# Tuning a minibinder against the Rubisco small subunit

The target was the ribulose bisphosphate carboxylase small subunit from Cyanophyceae.

Target sequence: MSTEAVAQVRQHLRLGHRVGLEYADPRRFKAGSWQSGPTLAATQEAEVLAQIEQFLAQHSGDYVRLLGIDPRAKLRQFEQVIQTPG

Starting binder: SSPAERYIELLFANLMSTAHRLLRSIPASSPDRREVKRIIRRMEERGAGEVEKWYRQLERIARRVAGSIPLAARLLRRLRSYKEQIIRTRRLL

Predicted starting complex, target first:
């Protein structure tokens, strides 16, 4: 996982945001359609990063995007694609 | 493919994700929505090789609608962040 993506995770955890994941195979990605993955319950950076890496490995053929979610507003604060297939 | 080429593909994926969000934020009857839809279609057909072109086209529309669509204003800031990354990565190619 890139240094930039790690920094984003760190920043959002410091703000009390939850980290979520979504995935899309190439057909869905082109259509702008994303399937829901987990919203991670973990709050410690190392555990969150490990869970993200496990998810990326499970979805190696997919696009995967990272979400930062403010639980009070229930609003996406951040979206970033962190994996492309291939 | 080289590390720089893989990074361009990632930037392209982020640009596509942003374009779809912009599309959904614009009313269905608006000419601007139809224009974003055309850009997305061309991005699908022509790919990551022209990421700077796609950025410029999407930024122009996002700027035009940012005053009336709050999400578009947020997406405009995201597009500008990608501009610096695209320019930097292109110098490596």
């Amino acid at each position: 996982m890139s240094t930039e993506a790690v920094a984003q995770v760190r920043q959002h955890l410091r703000l009390g945001h939850r980290v979520g994941l979504e995935y899309a195979d190439p057909r869905r990605f082109k259509a702008g359609s994303w399937q829901s993955g987990p919203t991670l319950a973990a709050t410690q950076e190392a555990e969150v990063l490990a869970q993200i890496e496990q998810f990326l490995a499970q979805h190696s053929g997919d696009y995967v995007r990272l979400l930062g979610i403010d639980p009070r507003a229930k609003l996406r604060q951040f979206e970033q694609v962190i994996q492309t297939p291939g | 493919s080289s590390p720089a080429e893989r990074y361009i593909e990632l930037l392209f994926a982020n640009l596509m994700s942003t374009a779809h969000r912009l599309l959904r934020s614009i009313p269905a009857s608006s000419p601007d929505r139809r224009e974003v839809k055309r850009i997305i279609r061309r991005m699908e057909e022509r790919g990551a090789g022209e990421v700077e072109k796609w950025y410029r086209q999407l930024e122009r529309i996002a700027r035009r609608v940012a005053g009336s669509i709050p999400l578009a204003a947020r997406l405009l800031r995201r597009l500008r962040s990608y501009k610096e990354q695209i320019i930097r990565t292109r110098r490596l190619l």

Every structure and change in binding described here was computed by a predictive model, not measured.

## 1. Positions 14 and 44

Given histidine in place of Asn14 and asparagine in place of Glu44, the binder was expected to fall far short of the incumbent, the starting design. Asn14 had rested against target Val81 and hydrogen-bonded to its backbone, while Glu44 had leaned on target Lys30. The variant could not be placed reliably, so its contacts offered no explanation.

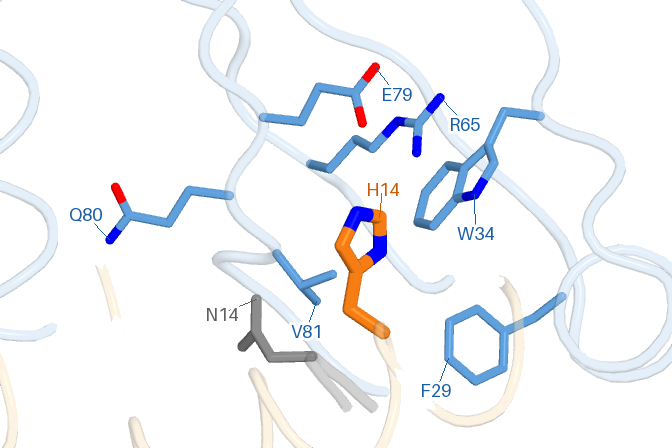
Histidine (orange) in place of Asn14 (gray), with target residues including Gln80 and Val81 in blue. The close-ups each come from a single predicted structure, whose polar contacts are dashed; the description keeps to bonds found in a majority of the models.

## 2. Positions 10 and 16

If tyrosines went in place of the binder's Leu10 and Met16, the incumbent was predicted to bind far better. Tyr10 kept target Ile82 but lost Val81. Tyr16 stayed on target Phe29 and hydrogen-bonded to the Lys30 backbone, while binder His20 lost its backbone bonds. Either ring may have been too bulky.

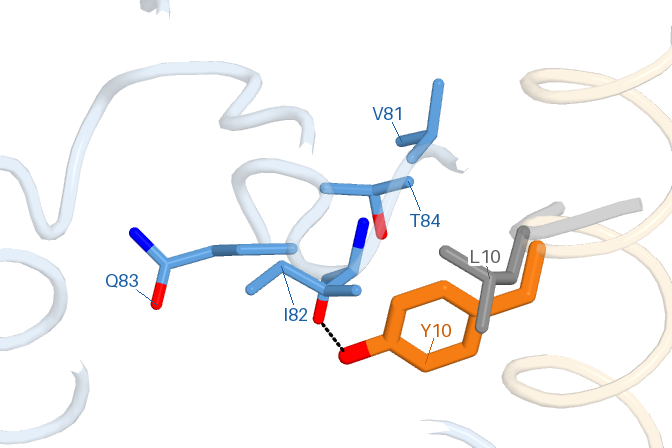
Tyrosine in place of Leu10, with target Val81 through Thr84.

## 3. Positions 13 and 20

With glycine in place of binder Ala13 and glutamine in place of His20, predicted binding was far worse than the incumbent's. Ala13 had nestled among target Phe29, Tyr63 and Val81, packing that glycine largely gave up. Gln20 bonded to the target backbone at Phe29 and Lys30 instead of Lys30 and Gly32, and binder Ser17 lost its bond to target Arg65. Either mutation could have been responsible.

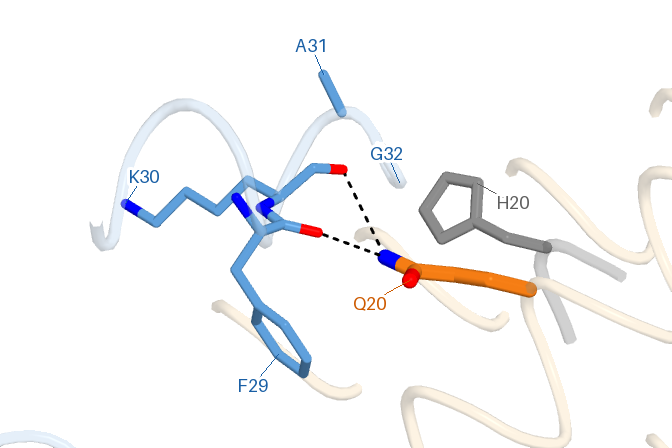
Glutamine in place of His20, with target Phe29 through Gly32.

## 4. Positions 10 and 85

In terms of predicted binding, lysines in place of Leu10 and Gln85 made the binder far inferior to the incumbent. Leu10 had covered target Val81 and Ile82, whereas Gln85 had only grazed Glu4. No dependable binding arrangement emerged, though a charge plausibly suited that hydrophobic patch poorly.

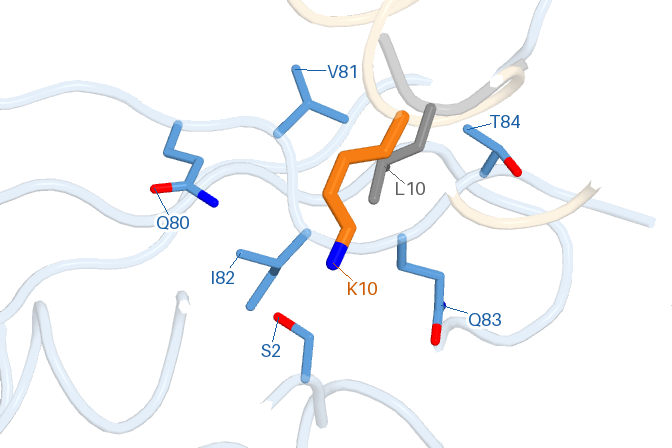
Lysine in place of Leu10, overlaid on the earlier design's pose, with target Val81 and Ile82.

## 5. Position 82

Given lysine in place of Tyr82, the binder was expected to roughly equal the incumbent. The tyrosine, on helix 4, had brushed target Glu79; the lysine formed a salt bridge with target Glu4. That pairing perhaps only repaid the cost of shedding water, and the mutation was not kept.

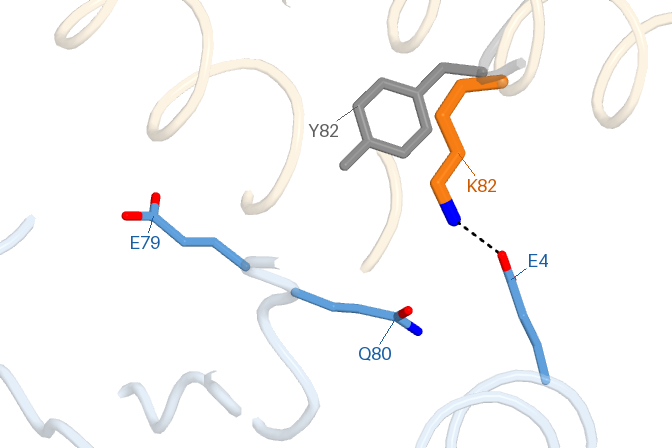
Lysine in place of Tyr82, with target Glu4, Glu79 and Gln80.

## 6. Positions 9 and 10

If glycine went in place of binder Glu9 and phenylalanine in place of Leu10, the incumbent remained much the better predicted binder. Position 9 skimmed target Thr84 either way, but Phe10 left target Val81 and Ile82 for Gln83 and Thr84. Lost hydrophobic packing, or glycine loosening the helix, could explain the drop.

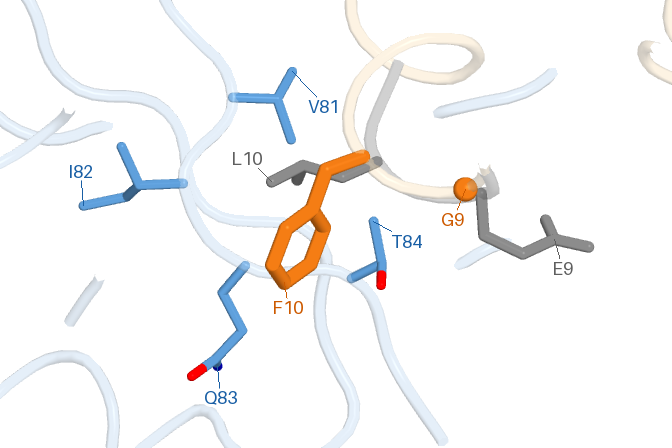
Phenylalanine in place of Leu10 and glycine in place of Glu9, with target Val81 through Thr84.

## 7. Position 14

With glutamine in place of binder Asn14, the target was predicted to be engaged less well than by the incumbent. Gln14 kept the backbone bond to target Val81 and added packing against Gln80, and binder Glu44 gained a salt bridge to target Lys30. These contacts did not explain the decline.

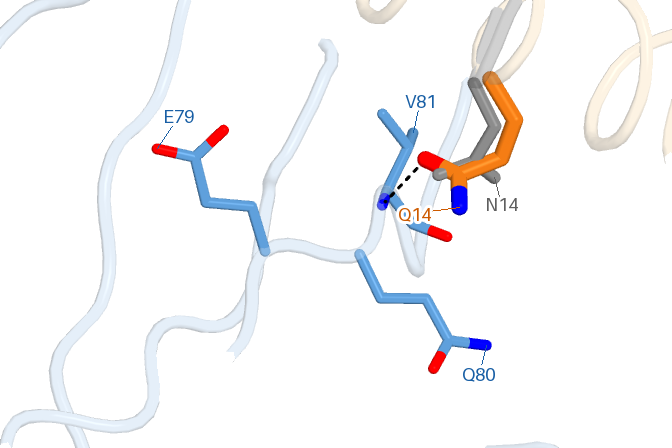
Glutamine in place of Asn14, with target Glu79, Gln80 and Val81.

## 8. Positions 14 and 78

In modelled binding, isoleucine in place of Asn14 and tyrosine in place of Arg78 left the binder far below the incumbent. Arg78 had lightly touched target Gln77 through Glu79. The variant's placement was too uncertain to interpret, although isoleucine's side chain cannot reproduce asparagine's hydrogen bond.

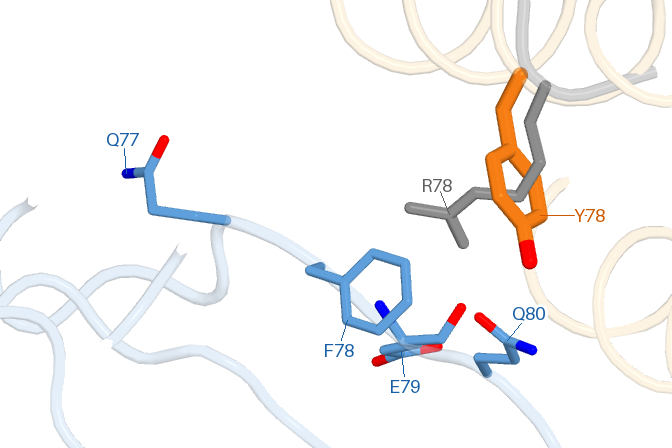
Tyrosine in place of Arg78, overlaid on the earlier design's pose, with target Gln77 through Gln80.

## 9. Positions 14 and 85

Given tryptophan in place of Asn14 and asparagine in place of Gln85, the binder was expected to trail the incumbent badly. Trp14 still lay against target Val81 but lacked the backbone bond, and position 85 stayed marginal. New packing elsewhere, including binder Arg78 against target Phe78, apparently could not compensate.

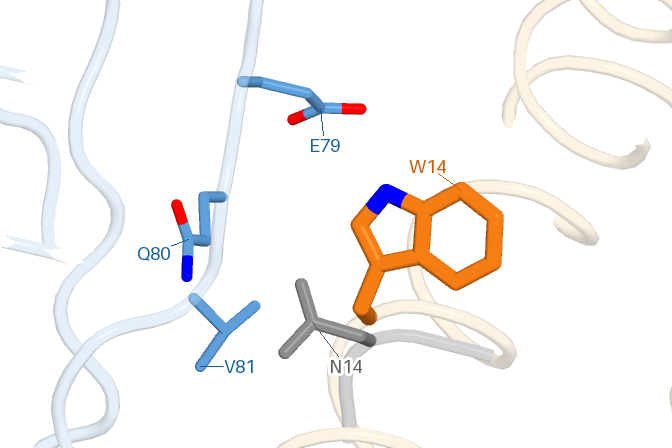
Tryptophan in place of Asn14, with target Glu79, Gln80 and Val81.

## 10. Positions 14 and 44

If alanine went in place of binder Asn14 and glycine in place of Glu44, the incumbent was predicted to bind far more strongly. Ala14 scarcely reached target Val81, and Gly44 let go of target Lys30. These losses probably outweighed a new hydrogen bond from binder Arg6 to target Thr84.

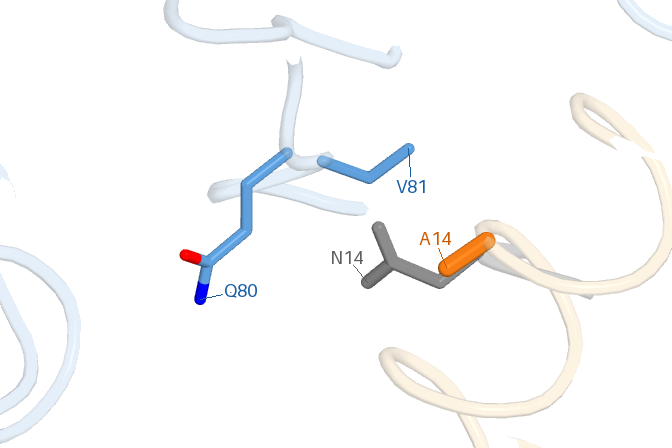
Alanine in place of Asn14, with target Gln80 and Val81.

## 11. Position 7

With arginine in place of binder Tyr7, the target was predicted to be engaged better than by the incumbent. Tyr7 had grazed target Glu4, and Arg7 made no lasting contact. Elsewhere, binder Arg78 gained a salt bridge to target Glu79, though binder Arg21 approached the like charge of target Arg76. The benefit was presumably indirect. This variant became the incumbent.

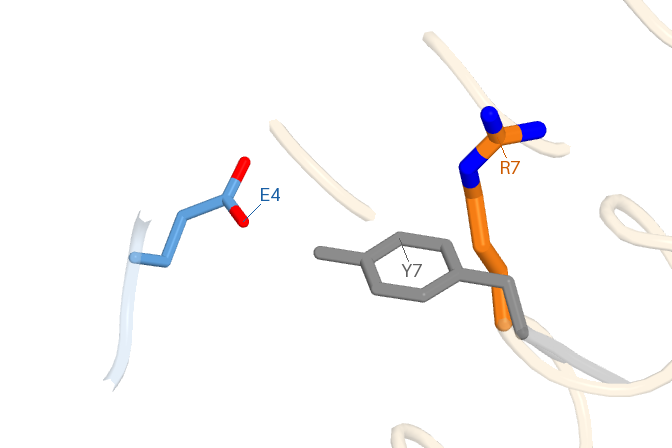
Arginine in place of Tyr7, with target Glu4.

## 12. Positions 14 and 78

In terms of computed binding, aspartate in place of Asn14 and methionine in place of Arg78 made the binder inferior to the incumbent. Asp14 kept the bond to target Val81, but Met78 gave up the Glu79 salt bridge. Binder Arg7 paired with target Glu4, while binder Glu44 left target Lys30. Either the added acid or the lost bridge may have hurt.

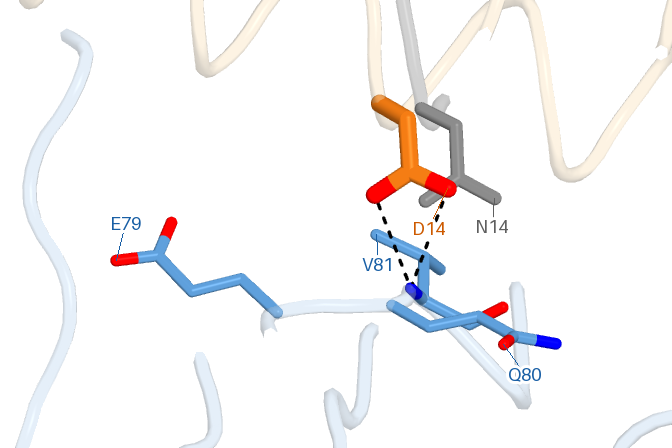
Aspartate in place of Asn14, with target Glu79, Gln80 and Val81.

## 13. Positions 17 and 90

Given aspartate in place of Ser17 and methionine in place of Arg90, the binder was expected to surpass the incumbent. Ser17 had hydrogen-bonded to target Arg65. Asp17 formed a salt bridge with it, hydrogen-bonded to target Trp34 and packed against both and Val81, despite the nearby negative charge of target Glu79. Binder Arg78 traded its Glu79 salt bridge for a backbone bond.

Position 90 had no stable contact before or after, which made Asp17 the likelier contributor, but neither mutation was tested alone. Both were carried forward.

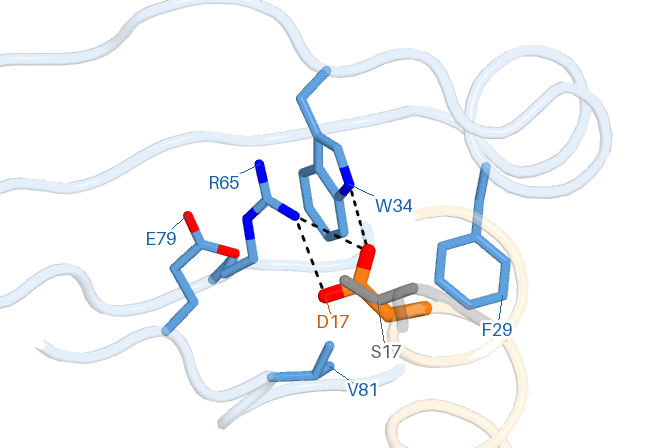
Aspartate in place of Ser17, with target Trp34, Arg65, Glu79 and Val81.

## 14. Position 10

If threonine went in place of binder Leu10, the new incumbent was predicted to stay ahead. Leucine by then lay across target Val81, Ile82 and Gln83, whereas threonine only skimmed Val81 and Thr84. It was probably too short and polar to cover that stretch of strand.

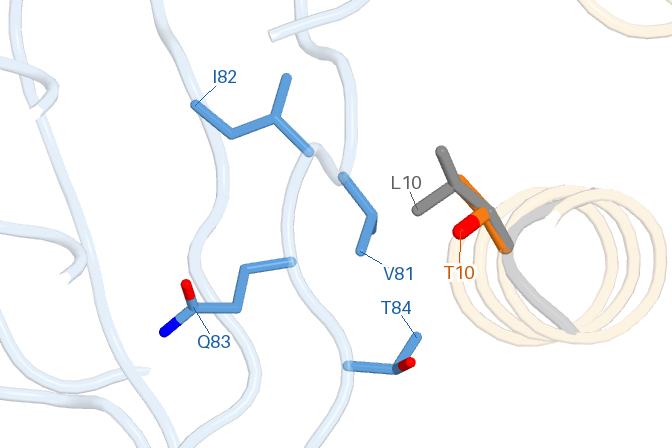
Threonine in place of Leu10, with target Val81 through Thr84.

## 15. Positions 10 and 44

With glutamate in place of binder Leu10 and arginine in place of Glu44, modelled binding was weaker than the incumbent's. Glu10 retained only target Ile82. Arg44 added a backbone bond to target Lys30, and binder Arg7 paired with target Glu4, but these gains seemingly did not offset the thinner packing.

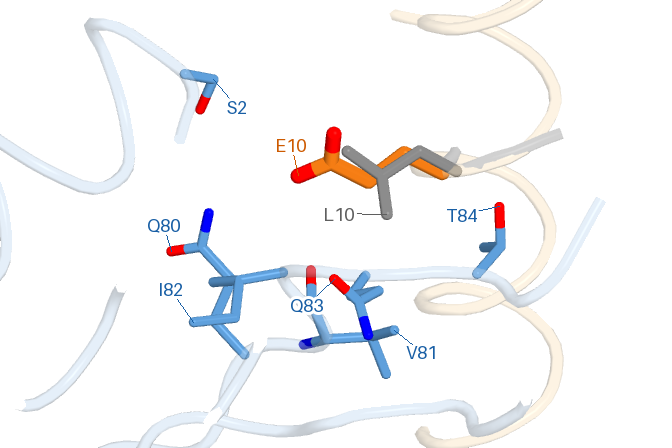
Glutamate in place of Leu10, with target Val81, Ile82 and Gln83.

## 16. Position 9

For predicted binding, arginine in place of Glu9 put the binder about on par with the incumbent. Both side chains merely brushed target Thr84, which probably explained why reversing the charge mattered so little. The incumbent kept Glu9.

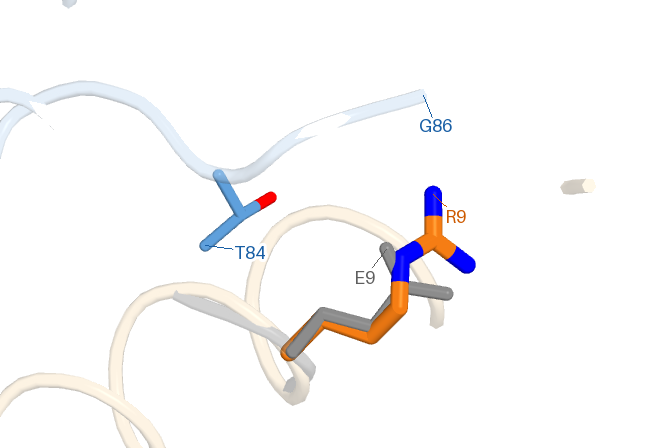
Arginine in place of Glu9, with target Thr84 and Gly86.

## 17. Position 14

Given aspartate in place of Asn14, the binder was expected to fall far behind the incumbent. The backbone bond to target Val81 survived, but binder Asp17 lost its packing against target Arg65 and Val81, as did binder Arg21 against target Glu79. The drop exceeded that in step 12, perhaps because Asp14 now had another acid, Asp17, one helical turn away.

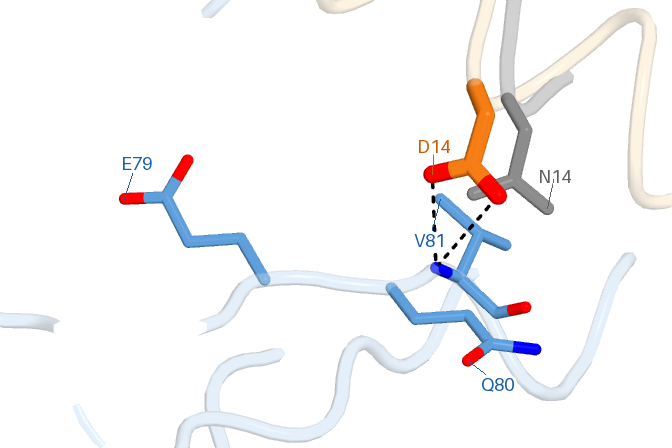
Aspartate in place of Asn14, with target Glu79, Gln80 and Val81.

## 18. Position 10

If phenylalanine went in place of binder Leu10, the incumbent was predicted to be by far the better binder. The ring settled on target Gln80, abandoning Val81, Ile82 and Gln83, and new backbone bonds elsewhere did not rescue it. Shape apparently mattered here as well as hydrophobicity.

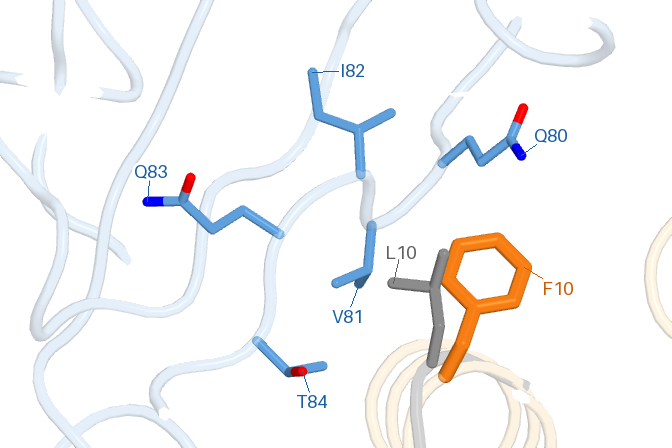
Phenylalanine in place of Leu10, with target Gln80 through Thr84.

## The best design

The design from step 13 finished on top, with arginine in place of Tyr7, aspartate in place of Ser17 and methionine in place of Arg90. It was predicted to bind far better than the starting design, through a confidently modelled interface.

Final binder: SSPAERRIELLFANLMDTAHRLLRSIPASSPDRREVKRIIRRMEERGAGEVEKWYRQLERIARRVAGSIPLAARLLRRLRSYKEQIIRTMRLL

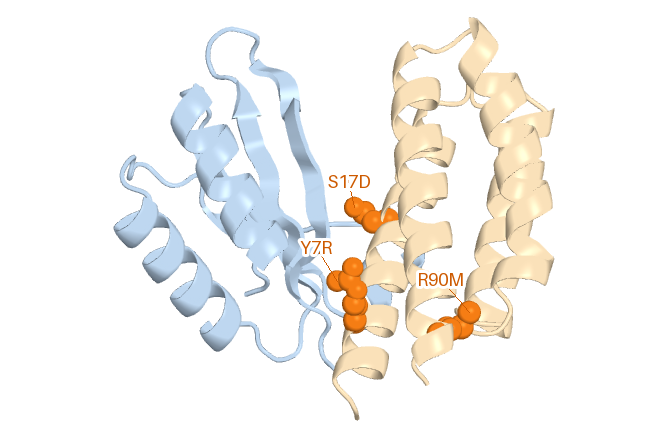
The final complex, with the target pale blue, the binder pale orange and side chains that differ from the start as orange spheres.

## What this target wants

The predictions favored an interface carried by the binder's first helix. Leu10 supplied a medium-sized aliphatic side chain for target Val81 through Gln83, and Asn14 a short, neutral amide for the Val81 backbone. Every variant that altered either did worse, even with glutamine at 14.

Further along, the favored binder had Asp17 against target Trp34 and Arg65, although it arrived together with Met90. Small Ala13 and hydrophobic Met16 met target Tyr63 and Phe29. Binder His20 and Arg24 bonded to the target backbone at Lys30 and Gly32, and binder Arg21 paired with target Glu79. From other helices, binder Glu44 and Arg78 reached target Lys30 and Glu79. None of these was mutated alone, so their roles rested mainly on modelled contacts. Binder Arg7 helped without a steady contact.

The predictions argued against aromatic, charged or small polar residues at binder position 10, and against an acid at 14, especially beside Asp17. Charge changes at the marginal positions 9 and 82 made little difference, and extra polar contacts never made up for disturbing Leu10 or Asn14.